# Changing a nanobody against aminopeptidase N

A proline in a helix of aminopeptidase N from Mycobacteriales offers a binder two things at once: a nonpolar ring to lean on and a backbone oxygen to accept a hydrogen bond. The nanobody followed here sits over that proline and a nearby acidic loop. All structures and binding effects described are computed predictions, and nothing has been measured.

Target sequence: MQRDPTAAGKRHAAQARAARPQFVVKDEAFTTVVEDDTLANATGRAMIAGIAAPGQGELLKPFARRYFQAIPGVWARRSGEVAQSVVIGLYPHWDISEQGITAAEEFLSDPEVPPALRRLVLEGQAAVQRSLRARNFDADG

Starting nanobody: QVQLVESGGGLVQVGGSLRLSCVVSGSGFSLSDLGWYRQAPGKRREMVADINPFGGINYAGSVKGRFTISRDNAKKTSYLQMNNVKPEDTGVYYCRLVYFKQYWGQGTQVTVSS

Structure prediction before any mutation:
């Protein structure tokens, strides 16, 4: 079985580029993932991994709100598999704050949110809640 | 629960201008992709312009430079400014909103007279 090595190279390059700690890079990568309906799922997953590179929480703060602005469109326009990958992968795990938890609650308060999407956002919110509790426990310590 | 109501269509002379409006009721306007599509008799519905929640805009090549899409989140309204109209711009113009799924207006007729 012959694989296209330029496709793998393109995915690695996409991840590495999106991992660069520059706002313009994150903005372009985020925009591509949520707006380019022709983006292949494997490439999109690579870009998401780059965007979410460790240690960049301050840089990524503005994208937490943009996530909730973007996922209604992603859910509507993309296949279920791709939409699910984006919703899960771009969930703002870096935004460990009461504000981030409240943003998810505000999003979920809309009855138009489909049940499947609701469950995915609740899972992301729960992960942030656990992280926030862990942080608060350490601070009280 | 989301409803879209277009207005502003009608008869316009070649080279003239017309402004279409689409008022949205229901939730999610500020989080929605907004678009204008058109359908001429005997043809498929085609994209004219769209604008996403982030301000990103796309135009069909045939209208680029002549039409402008905009949004007013406070008024929950999408606009299509049509300038220098041509006979091929004749058709029914539909407002489209994307918010978890697609919503469409009933359409407004634009007729470009020579």
């Amino acid at each position: 079985m012959q694989r296209d090595p330029t496709a793998a190279g393109k995915r690695h390059a996409a991840q590495a580029r999106a991992a660069r700690p520059q706002f313009v890079v994150k903005d372009e990568a985020f925009t591509t993932v949520v707006e380019d309906d022709t983006l292949a799922n494997a490439t999109g997953r690579a870009m998401i991994a780059g965007i979410a590179a460790p240690g960049q929480g301050e840089l990524l703060k503005p994208f937490a709100r943009r996530y909730f602005q973007a996922i209604p469109g992603v859910w509507a326009r993309r296949s279920g598999e791709v939409a699910q990958s984006v919703v899960i992968g771009l969930y703002p795990h870096w935004d460990i704050s009461e504000q981030g938890i409240t943003a998810a609650e505000e999003f979920l308060s809309d009855p138009e949110v489909p049940p499947a999407l609701r469950r995915l956002v609740l899972e992301g919110q729960a992960a942030v809640q656990r992280s926030l509790r862990a942080r608060n426990f350490d601070a009280d310590g | 629960q989301v409803q879209l109501v277009e207005s502003g269509g009608g008869l316009v002379q070649v080279g003239g201008s017309l402004r279409l409006s689409c008022v949205v009721s229901g939730s999610g306007f500020s989080l929605s992709d907004l678009g204008w599509y058109r359908q001429a008799p005997g043809k498929r519905r085609e994209m004219v312009a769209d604008i996403n929640p982030f301000g990103g805009i796309n135009y069909a090549g045939s209208v680029k430079g002549r039409f402008t899409i905009s949004r007013d989140n406070a008024k929950k309204t999408s606009y299509l400014q049509m300038n220098n109209v041509k006979p091929e711009d004749t058709g029914v113009y539909y407002c489209r909103l994307v918010y978890f799924k697609q919503y469409w207006g009933q359409g407004t007729q634009v007729t470009v007279s020579s």

Numbering runs sequentially along each chain, without an antibody scheme, making the target's proline Pro72. Each candidate changes the template, meaning the best nanobody so far, and is compared with it.

1. L31I changes the binder's Leu31, a CDR1 residue resting against the target's Gln69. Predicted affinity is about the same, and the template stays. Isoleucine meets the same glutamine, suggesting that this contact is indifferent to where the side chain branches.

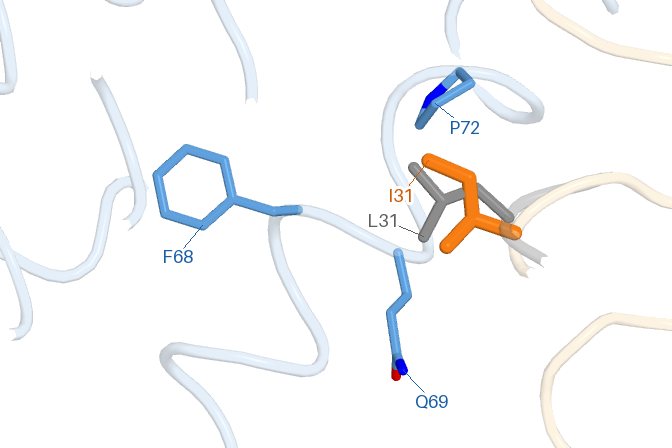
L31I near target Phe68, Gln69 and Pro72, with the old side chain gray, the new one orange and target residues blue. These views use one predicted model apiece and draw its polar contacts as dashes; the description keeps to bonds found in a majority of the models.

2. L31D replaces the same leucine, while F100R replaces a CDR3 phenylalanine that lies against target Pro72, Phe107, Glu112, Val113, Pro114 and Leu117 and shares a backbone hydrogen bond with Pro72. The candidate is a far poorer predicted binder and is dropped. It cannot be placed reliably on the target, so its contacts are unknown. A charge in that largely nonpolar pocket is a plausible cause, but the two changes cannot be separated.

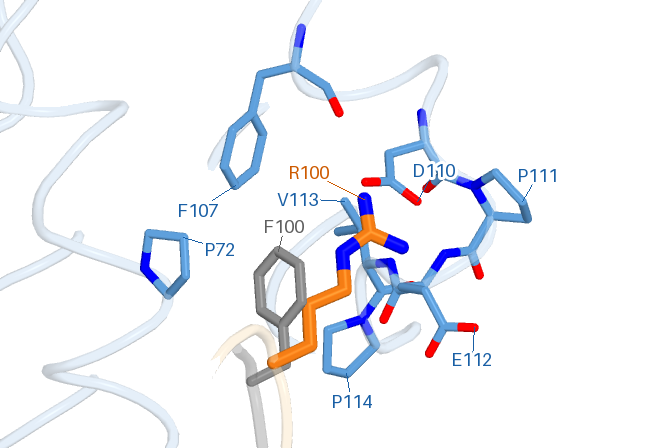
F100R, laid onto the template's pose, with target Pro72, Phe107 and Asp110 through Pro114.

3. G28R replaces a CDR1 glycine that grazes target Asp110, and Q102E replaces a CDR3 glutamine with no lasting target contact. Together they are expected to reduce affinity, and neither is kept. The new arginine lies against target Asp110 and hydrogen-bonds to the backbone of target Glu106, while binder Ser27 loses its bond to Asp110. These contacts do not settle which change is responsible.

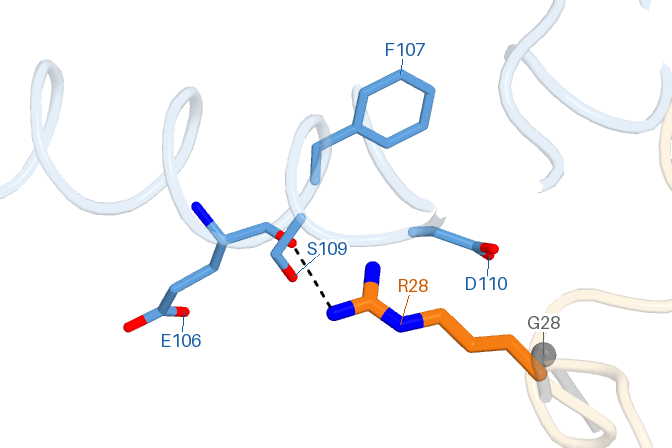
G28R beside target Glu106, Phe107, Ser109 and Asp110.

4. L31Q puts a polar amide in place of the leucine against target Gln69. The calculation shows no clear preference, so leucine stays. Glutamine only brushes Gln69, which suggests that the leucine's packing contributes little.

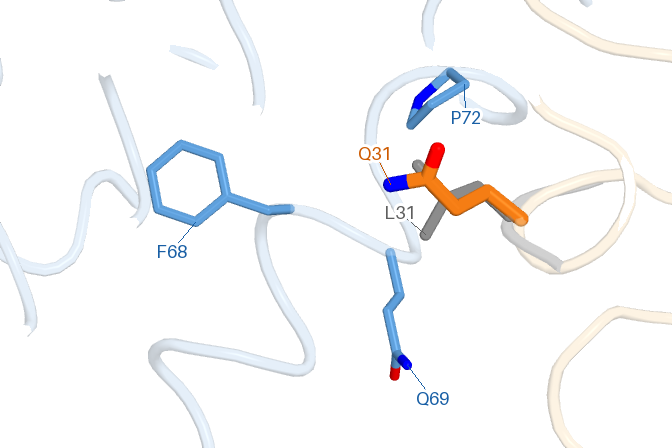
L31Q with target Phe68, Gln69 and Pro72.

5. P53V changes a CDR2 proline that just reaches target Gln69. This candidate is expected to be a stronger binder and becomes the template. Valine settles against Gln69, and its branched, nonpolar side chain probably covers the glutamine better than the compact proline ring does.

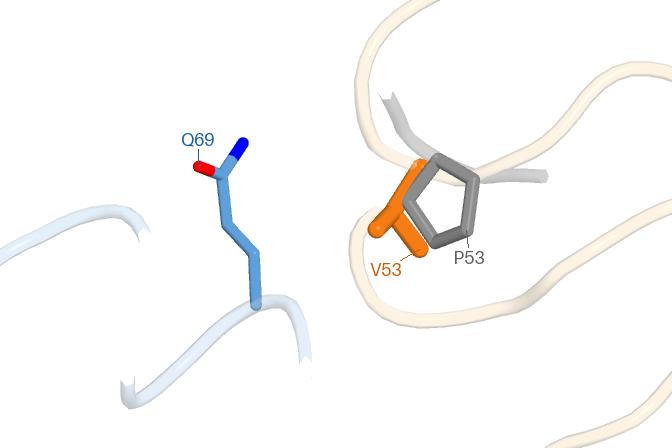
P53V next to target Gln69.

6. G28N and L31R alter CDR1, where the glycine skims target Asp110 and the leucine leans on target Gln69. Predicted affinity is higher, and both changes enter the template. Binder Asn28 lightly touches target Asp110 and Glu112, binder Arg31 finds no regular partner, and binder Ser27 moves its hydrogen bond from Asp110 to Glu112. Added positive charge near the acidic loop may help, but the contacts offer no clear explanation and neither change can be credited alone.

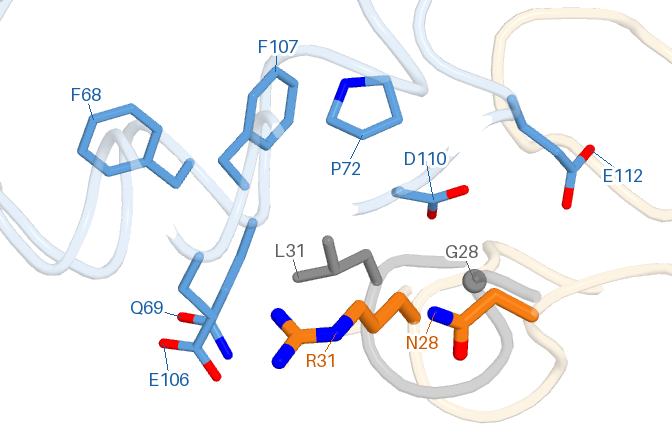
L31R and G28N with target Phe68, Gln69, Pro72, Glu106, Phe107, Asp110 and Glu112.

7. S32V replaces a CDR1 serine that has no consistent contact with the target. The change is favored by the calculation and is carried forward. Valine has none either, but its neighbors gain some: the backbone of binder Ser30 hydrogen-bonds to target Gln69, and binder Arg31 lies against target Phe68 and Gln69. Binder Ser27 gives up its bond to target Glu112. Valine likely acts indirectly, by shaping the loop.

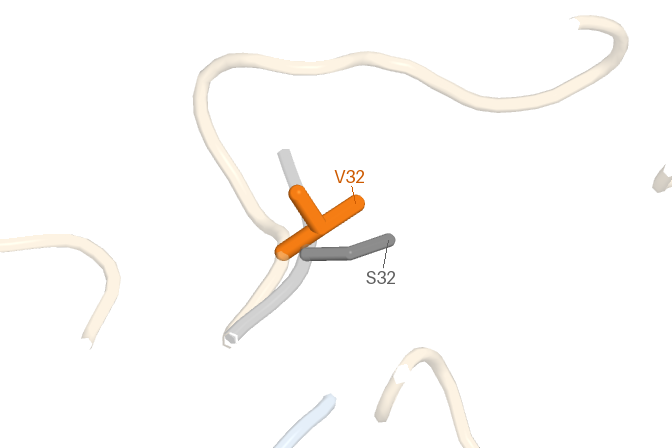
S32V, with no target residue close enough to draw.

8. D33N removes the charge of a CDR1 aspartate that forms a salt bridge with target Arg77, and Q102E adds a charge away from the contact surface. Predicted affinity is essentially unchanged, and the template stands. Binder Asn33 only grazes target Gly73 and Arg77, while binder Glu102 remains unengaged. The bridge may be worth little, as is common for charges exposed to water, unless the second change offsets its loss.

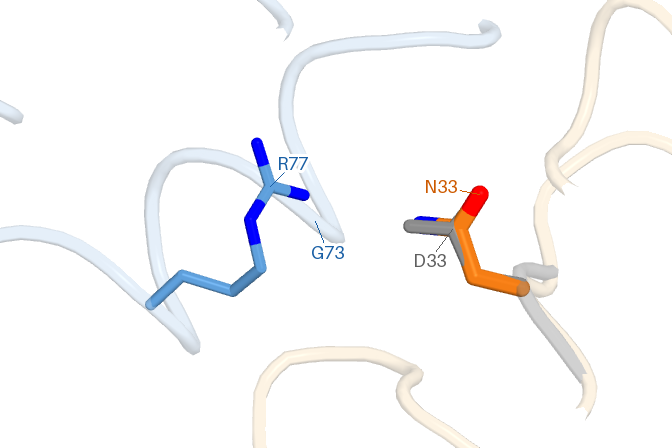
D33N beside target Gly73 and Arg77.

9. I57T changes a CDR2 isoleucine with no persistent partner on the target. The candidate is a comparable predicted binder and is not adopted. Threonine also stays out of the interface, which probably explains the indifference.

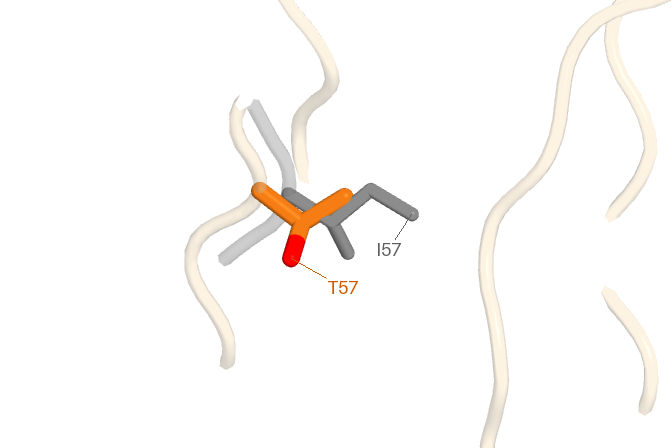
I57T, with no target residue near enough to appear.

10. Y99R replaces a CDR3 tyrosine that lies across target Pro72, Asp110 and Glu112 and hydrogen-bonds to Asp110. This candidate is expected to be a weaker binder, so tyrosine stays. Arginine forms salt bridges with both acids, but the ring's packing disappears, as do the contacts of binder Ser30 and Arg31 with the target helix. Matching charges apparently cannot repay the loss of a well-fitted aromatic surface.

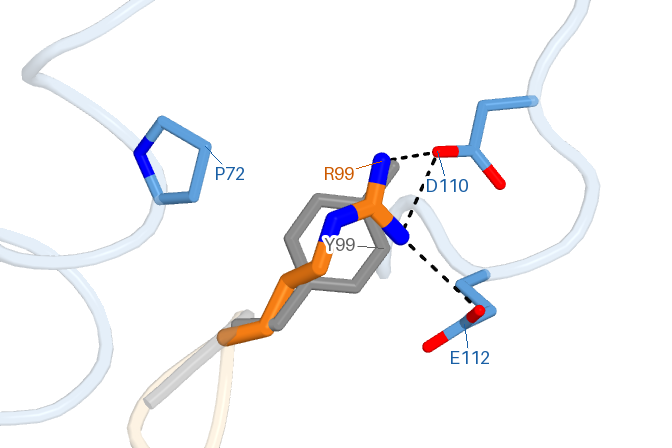
Y99R with target Pro72, Asp110 and Glu112.

11. F100L puts a smaller, aliphatic side chain where phenylalanine sits among target Pro72, Phe107, Glu112, Val113, Pro114 and Leu117. Predicted affinity is much lower, and the change is discarded. Leucine keeps the backbone bond to Pro72 but no longer packs against Phe107 or Leu117. Binder Ser30, Arg31 and Tyr99 each lose a contact too. An underfilled pocket seems to loosen the surrounding interface.

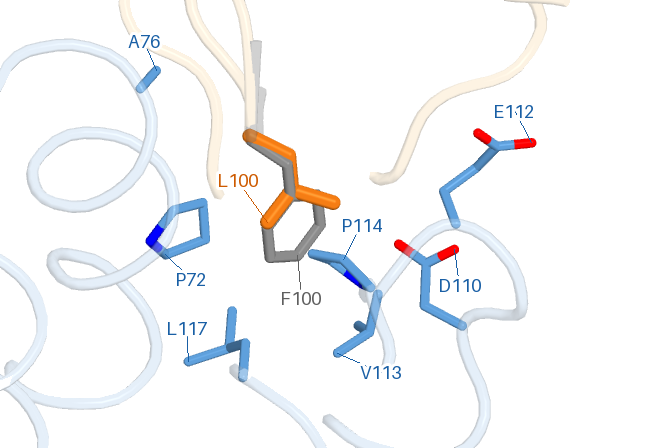
F100L among target Pro72, Ala76, Asp110, Glu112, Val113, Pro114 and Leu117.

12. G56S and I57T place hydroxyl groups at two CDR2 positions, neither in regular contact with the target. The pair is expected to leave affinity about where it is, and the template is retained. Binder Ser56 just reaches target Glu35 and binder Thr57 remains unengaged, so this stretch is probably too peripheral to matter much.

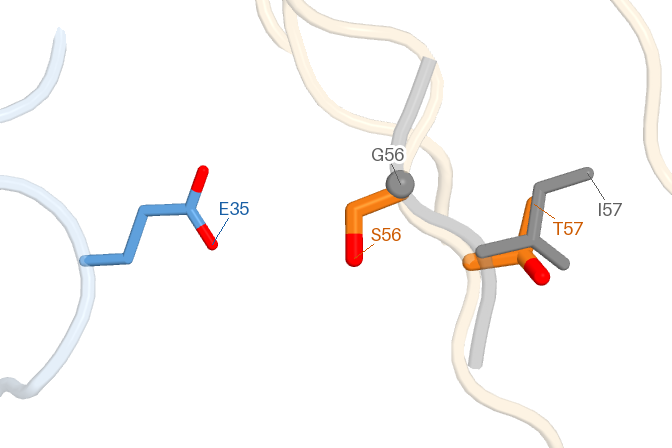
G56S and I57T near target Glu35.

13. F100W enlarges the ring that occupies the pocket between target Pro72, Phe107 and Leu117. It is strongly disfavored by the calculation, and phenylalanine remains. Tryptophan touches all the same target residues, but the backbone bond to Pro72 is gone and binder Tyr99 no longer rests on target Glu112. The larger ring probably pushes the CDR3 backbone out of position.

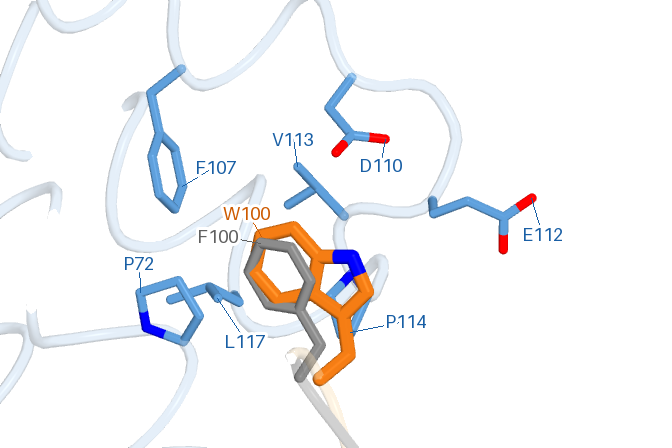
F100W among target Pro72, Phe107, Asp110, Glu112, Val113, Pro114 and Leu117.

14. Y103F removes the hydroxyl from a CDR3 tyrosine that hydrogen-bonds to target Glu112. Predicted affinity holds roughly level, and the template keeps tyrosine. Phenylalanine makes only glancing contact with Glu112. The lost bond likely adds little because water can satisfy the same groups.

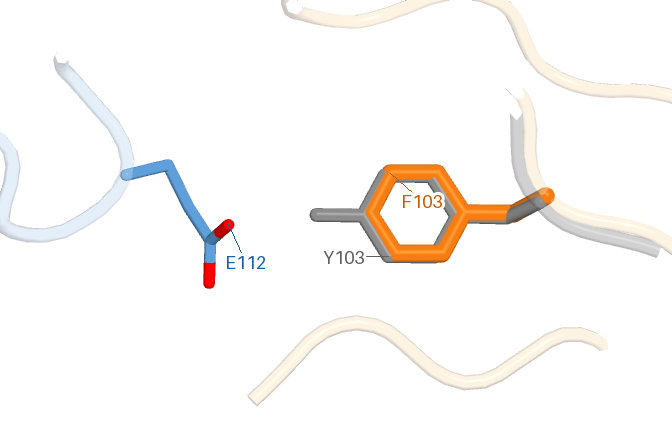
Y103F beside target Glu112.

15. V53G removes the CDR2 side chain resting on target Gln69. The change is expected to reduce affinity sharply and is rejected. Glycine has no stable target contact, binder Ser30 and Phe54 lose their hold on Gln69, and binder Arg31 leaves target Phe68. Phe54 picks up target Glu35 instead. The order of valine, proline and glycine follows how well each covers Gln69, although glycine's flexibility may add to the cost.

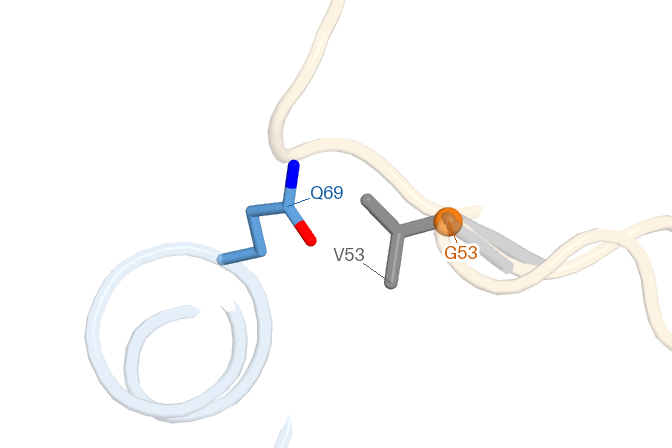
V53G next to target Gln69.

16. F54L replaces the CDR2 ring lying along target Arg66, Gln69 and Ala70. The candidate is a poorer predicted binder and is set aside. Leucine keeps Arg66 and gains target Glu35 but loses Gln69 and Ala70. A broad, flat ring probably spans this helix surface better.

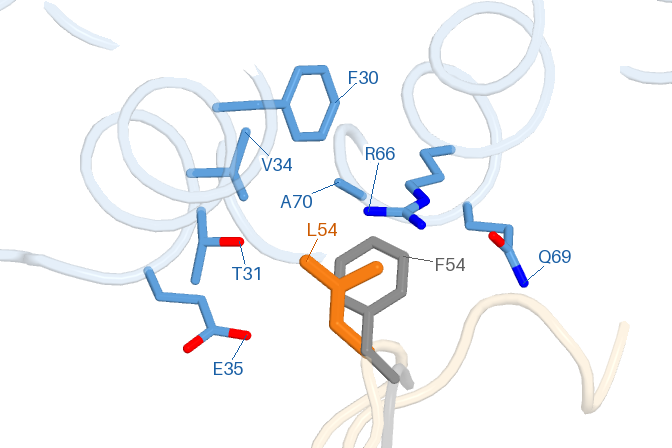
F54L with target Phe30, Thr31, Val34, Glu35, Arg66, Gln69 and Ala70.

The best design is candidate 7, which carries G28N, L31R, S32V and P53V. It is expected to be a much stronger binder than the starting nanobody, and its interface is modelled with confidence.

Final sequence: QVQLVESGGGLVQVGGSLRLSCVVSGSNFSRVDLGWYRQAPGKRREMVADINVFGGINYAGSVKGRFTISRDNAKKTSYLQMNNVKPEDTGVYYCRLVYFKQYWGQGTQVTVSS

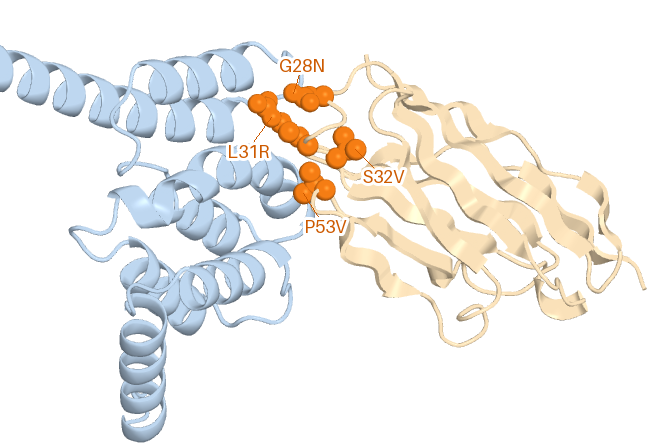
The final complex, with the target pale blue, the binder pale orange and side chains that differ from the start as orange spheres.

The predictions favor a binder that fits two neighboring surfaces closely. At the target's Pro72 pocket and acidic loop, they favor phenylalanine at binder position 100, large enough to reach target Phe107 and Leu117 yet compatible with the backbone hydrogen bond, and tyrosine at position 99. Around target Gln69, they favor a compact branched side chain, valine, at binder position 53 and an aromatic ring at 54. In CDR1 they favor Asn28 and Arg31, tested only as a pair, with Val32 apparently supporting the loop.

Binder positions 56 and 57, the salt bridge from 33 and the hydroxyl at 103 appear less important. The calculations argue against shrinking or enlarging the binder's Phe100, trading its Tyr99 for arginine despite the nearby acids, or cutting back the side chains at 53 and 54 that cover the target's Gln69.